**Reading a nanobody interface, one swap at a time**

One glutamate, sitting in a loop of the target, drew more of our attention than any other residue at this site. The target was the FCP1 homology domain-containing protein from the candidate division WWE3 bacterium RIFCSPLOWO2_01_FULL_39_13, and the binder was a nanobody. Everything I describe, structures and binding effects alike, was computed, and only experiments could confirm it.

The target sequence: MEAPVYDKAKKTIAIDFDGVIHAYSKGWQEGVIYDEPVEGVIEALVKLSKDYKLVIYTTRVNTEYFPENDAQMLMIKNWLRRNLMDANIEVTDRKPPAIAYIDDRAIRFTNWPDMVKYFA

The nanobody we started from, our first parent: QVQLVESGGGLVQPRGSLRLSCAASGFTFSKAIVSWYRQAPGKEREMVSTISASGRVTNYSDSVKGRFTISRDNAKNTVYLHMNSLKPEDTAVYYCNAVARKYNPWGQGTQVTVSS

Computed backbone of the complex, before any changes:
């Protein structure tokens, strides 16, 4: 009996939406997604998706913090489709297991004295 | 049934004006973000304008900014696109799209033709 051939699951990269994929130059505007893609992001996501599973990890879809955004999941997917991106990409407000998190508000951890210095 | 119906398209002279309407039924319209899109022959569909559920936030593509105005009347379940200073480049089928919690309907479109 031969063992089945399995494709290995792609490793996951979690990517923020506002400020990372969506330029978000005016901040929150009542849930409207009003801006262009960040420069280079379309080409970058195509390249990364060849070897990685991409997940959009964003507070935009968290209805407890943004009550006017109860349709935000669909708005993101519609915006992705309009900009010729993969609209089937997973979107979540829950931290996914991932090898990396790409976020414009993230700080790469090094050590606690350095983290404290970032906020001094 | 969840439905969007566009109306108000037609033939118009350059520099003329039109008002498009998008009438909604079958879902909670007052909670939906609504956008107008357009598609010219041989071109991809592009966003024209978006309006928030309250009507307080609007957005426009650069190509229509200053000439088009989006508005809504939640009591009538309708969104409007007031198009002024029309150009031949504005010739397209215009579609409305609503984003609500469970629904993302599209209308069937209304033709706008700006003759030179």
């Amino acid at each position: 009996m031969e063992a089945p051939v399995y494709d290995k699951a792609k490793k996951t990269i979690a990517i923020d939406f506002d400020g990372v994929i969506h330029a978000y130059s005016k901040g929150w505007q009542e849930g409207v997604i009003y801006d262009e893609p960040v420069e280079g992001v379309i080409e970058a996501l195509v390249k990364l998706s060849k070897d990685y599973k991409l997940v959009i990890y964003t507070t935009r879809v968290n209805t407890e913090y943004f009550p006017e955004n109860d349709a935000q999941m669909l708005m993101i997917k519609n915006w992705l489709r309009r900009n010729l991106m993969d609209a089937n990409i997973e979107v979540t407000d829950r931290k996914p297991p991932a090898i990396a998190y790409i976020d414009d508000r993230a700080i790469r951890f090094t050590n606690w004295p350095d983290m404290v210095k970032y906020f001094a | 049934q969840v439905q969007l119906v566009e109306s108000g398209g037609g033939l118009v002279q350059p520099r003329g004006s039109l008002r498009l309407s998008c009438a909604a039924s079958g879902f909670t319209f007052s909670k939906a973000i609504v956008s107008w899109y357009r598609q010219a022959p041989g071109k991809e569909r592009e966003m024209v304008s978006t309006i928030s559920a309250s009507g307080r936030v609007t957005n426009y593509s650069d190509s229509v900014k200053g000439r088009f105005t989006i508005s809504r009347d939640n009591a009538k379940n309708t969104v409007y696109l007031h198009m002024n200073s029309l150009k031949p480049e504005d010739t397209a089928v215009y579609y409305c799209n609503a984003v609500a919690r469970k629904y993302n309907p599209w209308g069937q479109g209304t033709q706008v033709t700006v003759s030179s």

Residues are numbered sequentially along each chain. The glutamate was the target's E30. In the starting model, the binder's CDR2 crowded around it: S52 and S54 each hydrogen-bonded to it, and R56 formed a salt bridge with it. Nearby, the binder's V57 packed against the target's Q29, E30 and V32, T50 packed on V32, and N59 hydrogen-bonded to the backbone of Y34. The binder's I33, in CDR1, rested on G31 and M75. On the helical side, the binder's V99, in CDR3, packed on the target's A71, L74 and M75, while framework residues Y37 and M47 met R82 and E44 met L84.

1. The first variant was I33V+S54D, one swap in CDR1 and one in CDR2. With I33V+S54D, this binder was predicted to grip the target much worse. I33 had packed on the target's G31 and M75, and S54 had hydrogen-bonded to E30; neither replacement could be placed reliably. Aspartate probably suited the spot poorly, because it set a negative charge near the negative E30. The valine's share was unknown, and the parent stayed.

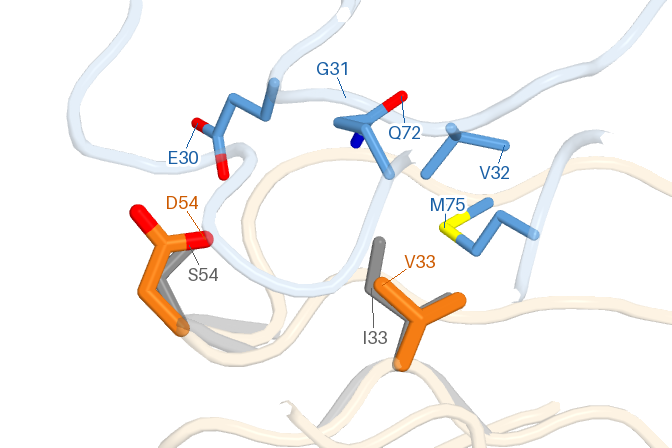
Close-up of I33V and S54D, old side chains gray and new ones orange, laid onto the earlier design's pose, with target residues including E30, G31 and M75 in blue. The close-ups each come from a single predicted structure, whose polar contacts are dashed; only those that persist from model to model count as bonds in the text.

2. Next came R56W+N59D, both in CDR2. Regarding the target, the R56W+N59D variant was predicted to be a worse binder than the parent. R56 had held E30 through a salt bridge, and N59 had packed on Y34 and bonded to its backbone. The model gave no dependable position for either new side chain. Tryptophan carries no charge to pair with E30, which may have contributed, but the two swaps were not separated. We kept the parent.

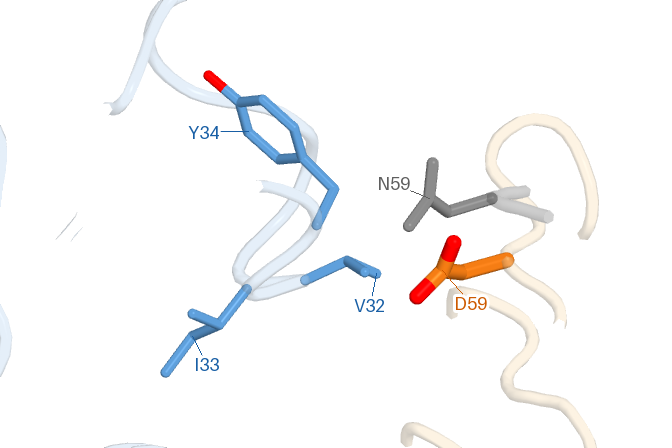
Close-up of N59D with the target's V32, I33 and Y34.

3. Then S52D in CDR2 was combined with Y103F in CDR3. The S52D+Y103F variant was scored against the parent, and its predicted binding was judged far worse. S52 had hydrogen-bonded to E30, whereas Y103 had only brushed L74. Neither new contact could be modelled with confidence. A likely factor was charge again, with an aspartate facing E30. The parent was unchanged.

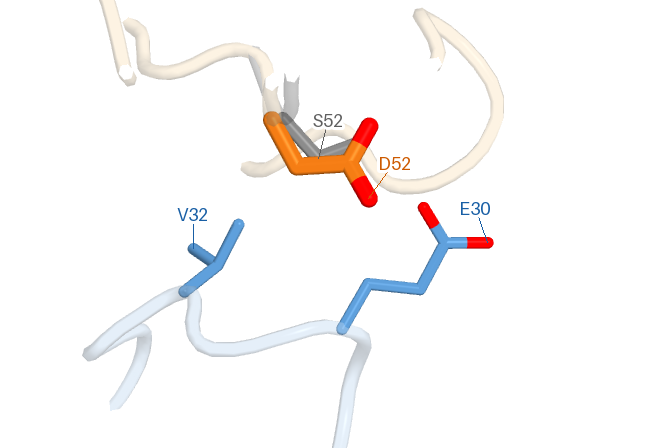
Close-up of S52D, laid onto the earlier design's pose, with the target's E30 and V32.

4. The same serine was swapped again in I33F+S52K. Once I33F+S52K was in the sequence, affinity was predicted to be much lower. On paper, a lysine should have welcomed E30, so charge alone did not account for this. Both swaps brought in larger side chains, and size may have been the trouble where I33 had packed on G31 and M75 and S52 had bonded to E30. The new placements were uncertain, and the parent stood.

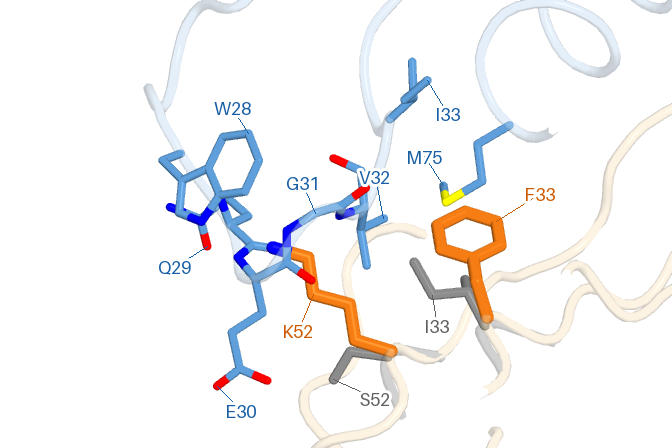
Close-up of I33F and S52K, laid onto the earlier design's pose, with target residues including E30, G31 and M75.

5. R56K+V57I changed two neighbors in CDR2. R56K+V57I, applied to this binder, was predicted to yield a binder about equivalent to the parent. K56 made only slight contact with E30, in place of arginine's packing and salt bridge. I57 still packed on the target's Q29, E30 and V32, as V57 had, and the binder's N104 now packed on L74. Lysine kept the positive charge and isoleucine the greasy surface, which may be why little changed. Neither swap was carried forward.

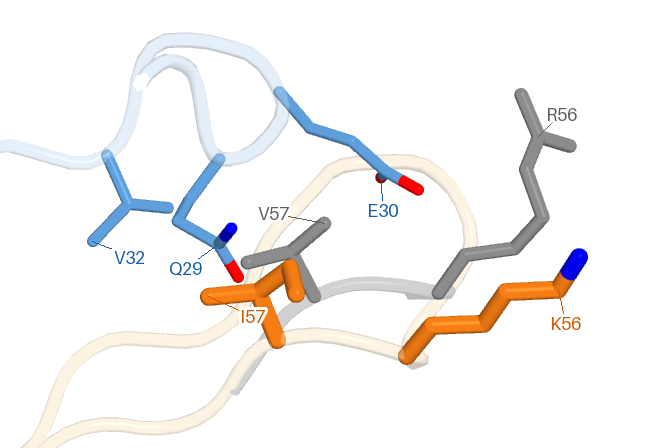
Close-up of R56K and V57I with the target's Q29, E30 and V32.

6. V57I returned, this time with S54G. With S54G+V57I, this binder was predicted to grip the target much worse. S54 had hydrogen-bonded to E30, and glycine has no side chain with which to do that. Since V57I had just been part of a neutral pair, suspicion fell on S54G, though no variant tested it alone. Neither position was confidently placed in the new model. The parent remained.

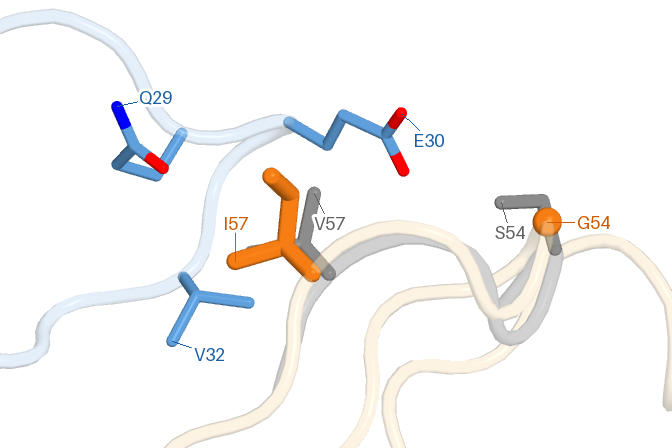
Close-up of S54G and V57I with the target's Q29, E30 and V32.

7. A100T+K102W moved the work to CDR3. Regarding the target, the A100T+K102W variant was predicted to be a better binder than the parent. The contacts did not explain why. T100 touched A71 and L74 as lightly as A100 had, W102 had no lasting contact where K102 had brushed L74, and the binder's M47 even lost its packing on R82. We could not divide the credit, but both swaps were carried forward into a new parent.

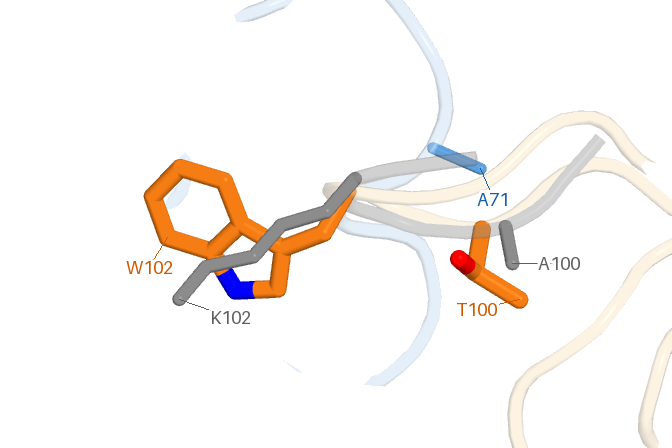
Close-up of A100T and K102W with the target's A71.

8. From that parent, S52H+T100W was built. The S52H+T100W variant was scored against the parent, and its predicted binding was judged far worse. S52 had bonded to and packed on E30, while T100 had made light contact with A71 and L74. The replacements had no trustworthy placement. Both are bulky aromatics, and there may have been too little room for them. The parent, with T100 and W102, was retained.

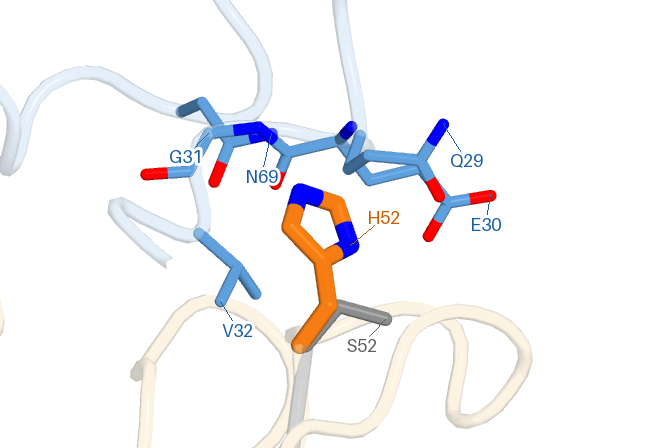
Close-up of S52H, laid onto the earlier design's pose, with target residues including E30, G31 and V32.

9. A53R in CDR2 was joined with Y103D in CDR3. Once A53R+Y103D was in the sequence, affinity was predicted to be much higher. A53 had made no steady contact. R53's side chain hydrogen-bonded to the backbone of the target's E68 and formed a salt bridge with D70. D103 merely touched L74, as Y103 had. The binder's N97 gained a hydrogen bond to N78 and M47 packed on R82 again, while R56 lost its packing on E30. Arginine's positive charge opposite D70 was the likelier source of the gain, though the pair was never split. Both swaps entered the new parent.

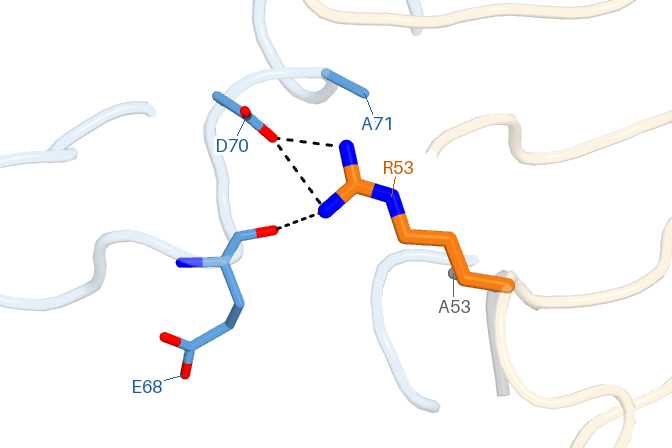
Close-up of A53R with the target's E68, D70 and A71.

10. R53K+V99L tested conservative changes. R53K+V99L, applied to this binder, was predicted to yield a much looser binder of the target. R53 had held E68 and D70, and V99 had packed on L74 and M75; neither new side chain was modelled reliably. Lysine keeps the charge, so charge alone could not explain the drop. Leucine's extra size may have mattered, but the pairing hid which swap was at fault. The parent stayed.

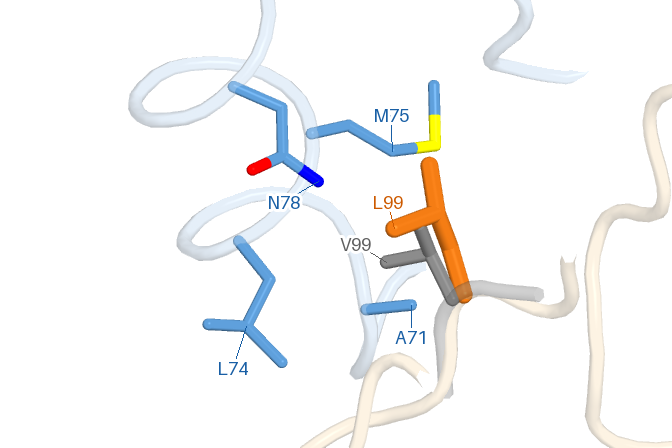
Close-up of V99L with target residues including A71, L74 and M75.

11. R53H+R101I removed two arginines. With R53H+R101I, this binder was predicted to grip the target much worse. H53 only grazed E30 and E68, losing the salt bridge with D70. I101 lightly touched E68, D70 and A71, where R101 had packed on D70. The binder's N97 also lost its bond to N78. Less positive charge beside the acidic D70 was a reasonable explanation. The parent held.

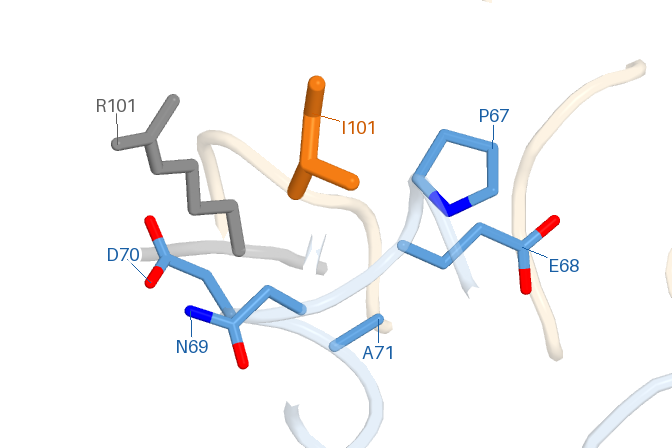
Close-up of R101I with target residues including E68, D70 and A71.

12. S54N+N59D went back to CDR2. Regarding the target, the S54N+N59D variant was predicted to be a much worse binder than the parent. S54 had bonded to E30 and N59 had packed on Y34, but neither contact could be confirmed in the new model. Asparagine is still polar, so polarity alone did not seem to be enough at 54; its larger size may have counted against it. We kept the parent.

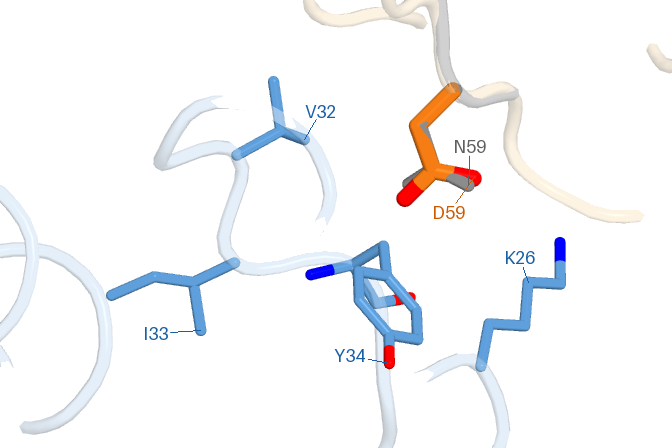
Close-up of N59D, laid onto the earlier design's pose, with target residues including V32, I33 and Y34.

13. R56F+T100K followed. The R56F+T100K variant was scored against the parent, and its predicted binding was judged far worse. F56 barely met E30, where R56 had made a salt bridge, while K100 touched D70, A71 and L74 as lightly as T100 had. N97's bond to N78 disappeared as well. An uncharged ring cannot replace arginine's charge pairing, a plausible part of the loss. Neither swap was kept.

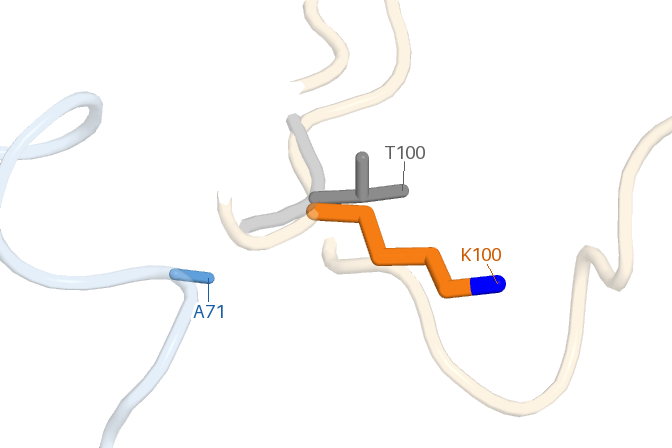
Close-up of T100K with the target's A71.

14. T100N+N104D stayed within CDR3. Once T100N+N104D was in the sequence, affinity was predicted to be much lower. N104 had hydrogen-bonded to the target's N78, and T100 had lightly touched D70, A71 and L74. The model was unsure of both replacements. N104D exchanged a neutral side chain for a negative one, which may have disturbed the pairing with N78. The parent was unchanged.

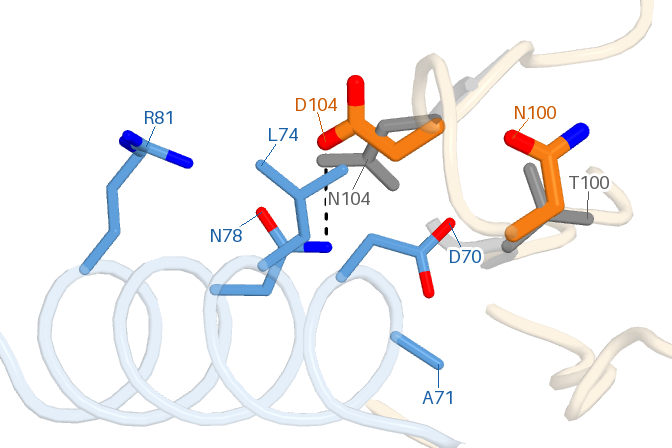
Close-up of T100N and N104D with target residues including D70, L74 and N78.

15. A32S+V99I was subtle on paper. A32S+V99I, applied to this binder, was predicted to yield a much looser binder of the target. A32 had made no steady contact, while V99 had packed on L74 and M75. Isoleucine is just as greasy as valine but larger, so a tight fit at 99 was one possible reason. With neither new residue placed securely, that remained tentative, and the parent stayed.

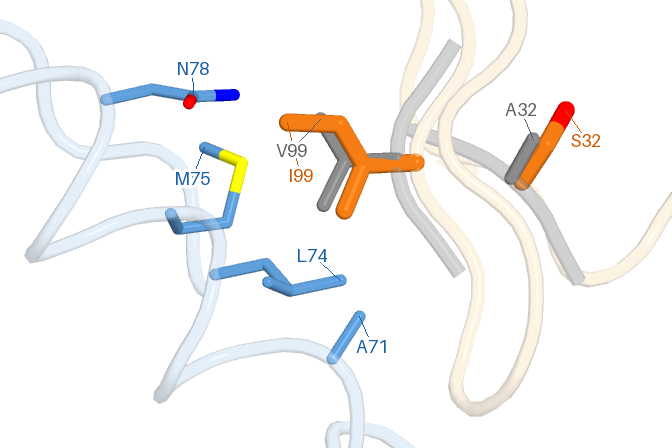
Close-up of A32S and V99I with target residues including L74, M75 and N78.

16. T50L+R53N came next. With T50L+R53N, this binder was predicted to grip the target much worse. L50 still packed on V32, as T50 had. N53 kept the hydrogen bond to the backbone of E68 but lost the salt bridge with D70, as expected of an uncharged side chain. The binder's I33 no longer packed on G31, and N97 lost N78. The parent was retained.

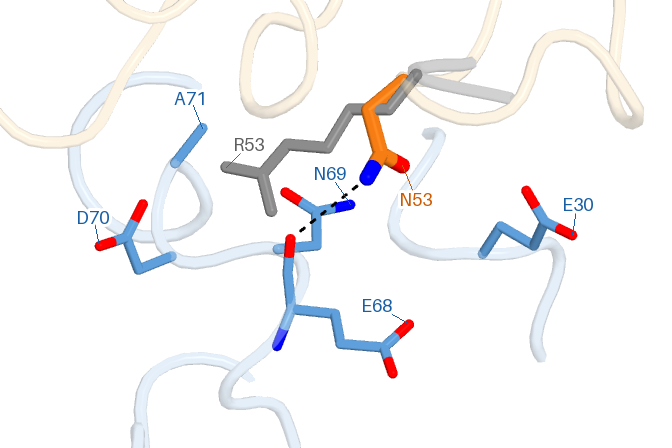
Close-up of R53N with target residues including E30, E68 and D70.

17. I51M+S54D brought back a familiar aspartate. Regarding the target, the I51M+S54D variant was predicted to be a much worse binder than the parent. I51 had barely reached V32, whereas S54 had bonded to E30; the new contacts were unclear. Negative charge near E30 was again the simplest suspect, though I51M was not tested separately. The parent stayed in place.

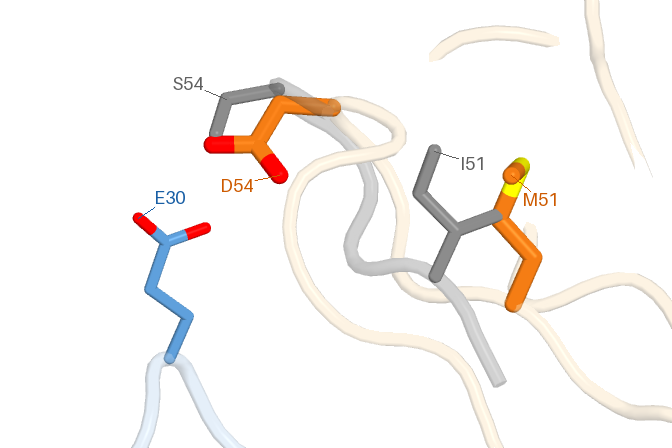
Close-up of I51M and S54D with the target's E30.

That left the parent from A53R+Y103D as the best design overall, predicted to bind far better than the starting nanobody. It carried A53R, A100T, K102W and Y103D.

The best design: QVQLVESGGGLVQPRGSLRLSCAASGFTFSKAIVSWYRQAPGKEREMVSTISRSGRVTNYSDSVKGRFTISRDNAKNTVYLHMNSLKPEDTAVYYCNAVTRWDNPWGQGTQVTVSS

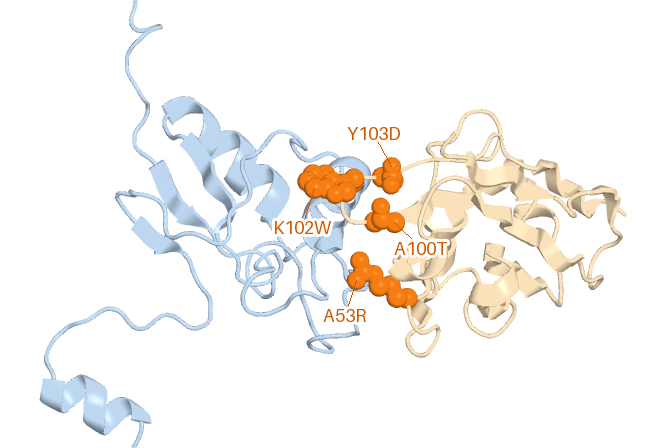
The whole complex, target pale blue and binder pale orange, with the side chains that differ from the start shown as orange spheres.

So what did this target want from a binder? The predictions favored a CDR2 built around acidic residues. At 52 and 54, small serines bonded to E30, and every replacement tried came in a losing pair, whether acidic, basic, larger or, at 54, glycine. At 56, a positive side chain looked useful: lysine appeared in a neutral pair, tryptophan and phenylalanine in losing ones. At 53, arginine reached both E68 and D70, and lysine, histidine and asparagine all came in pairs that fared far worse. At 57, valine or isoleucine seemed acceptable, and at 59, asparagine looked safer than aspartate.

Against the target's helices, the predictions favored a compact greasy residue at 99, with isoleucine and leucine both in losing pairs, and asparagines at 97 and 104 bonding to N78. Isoleucine at 33 seemed worth keeping. Threonine at 100 and tryptophan at 102 came with a gain that the contacts did not explain. The things to avoid were added negative charge near E30, bulk at the serines, and loss of the arginine facing D70. Because the swaps were made in pairs, these lessons are leads for single-swap tests, not settled rules.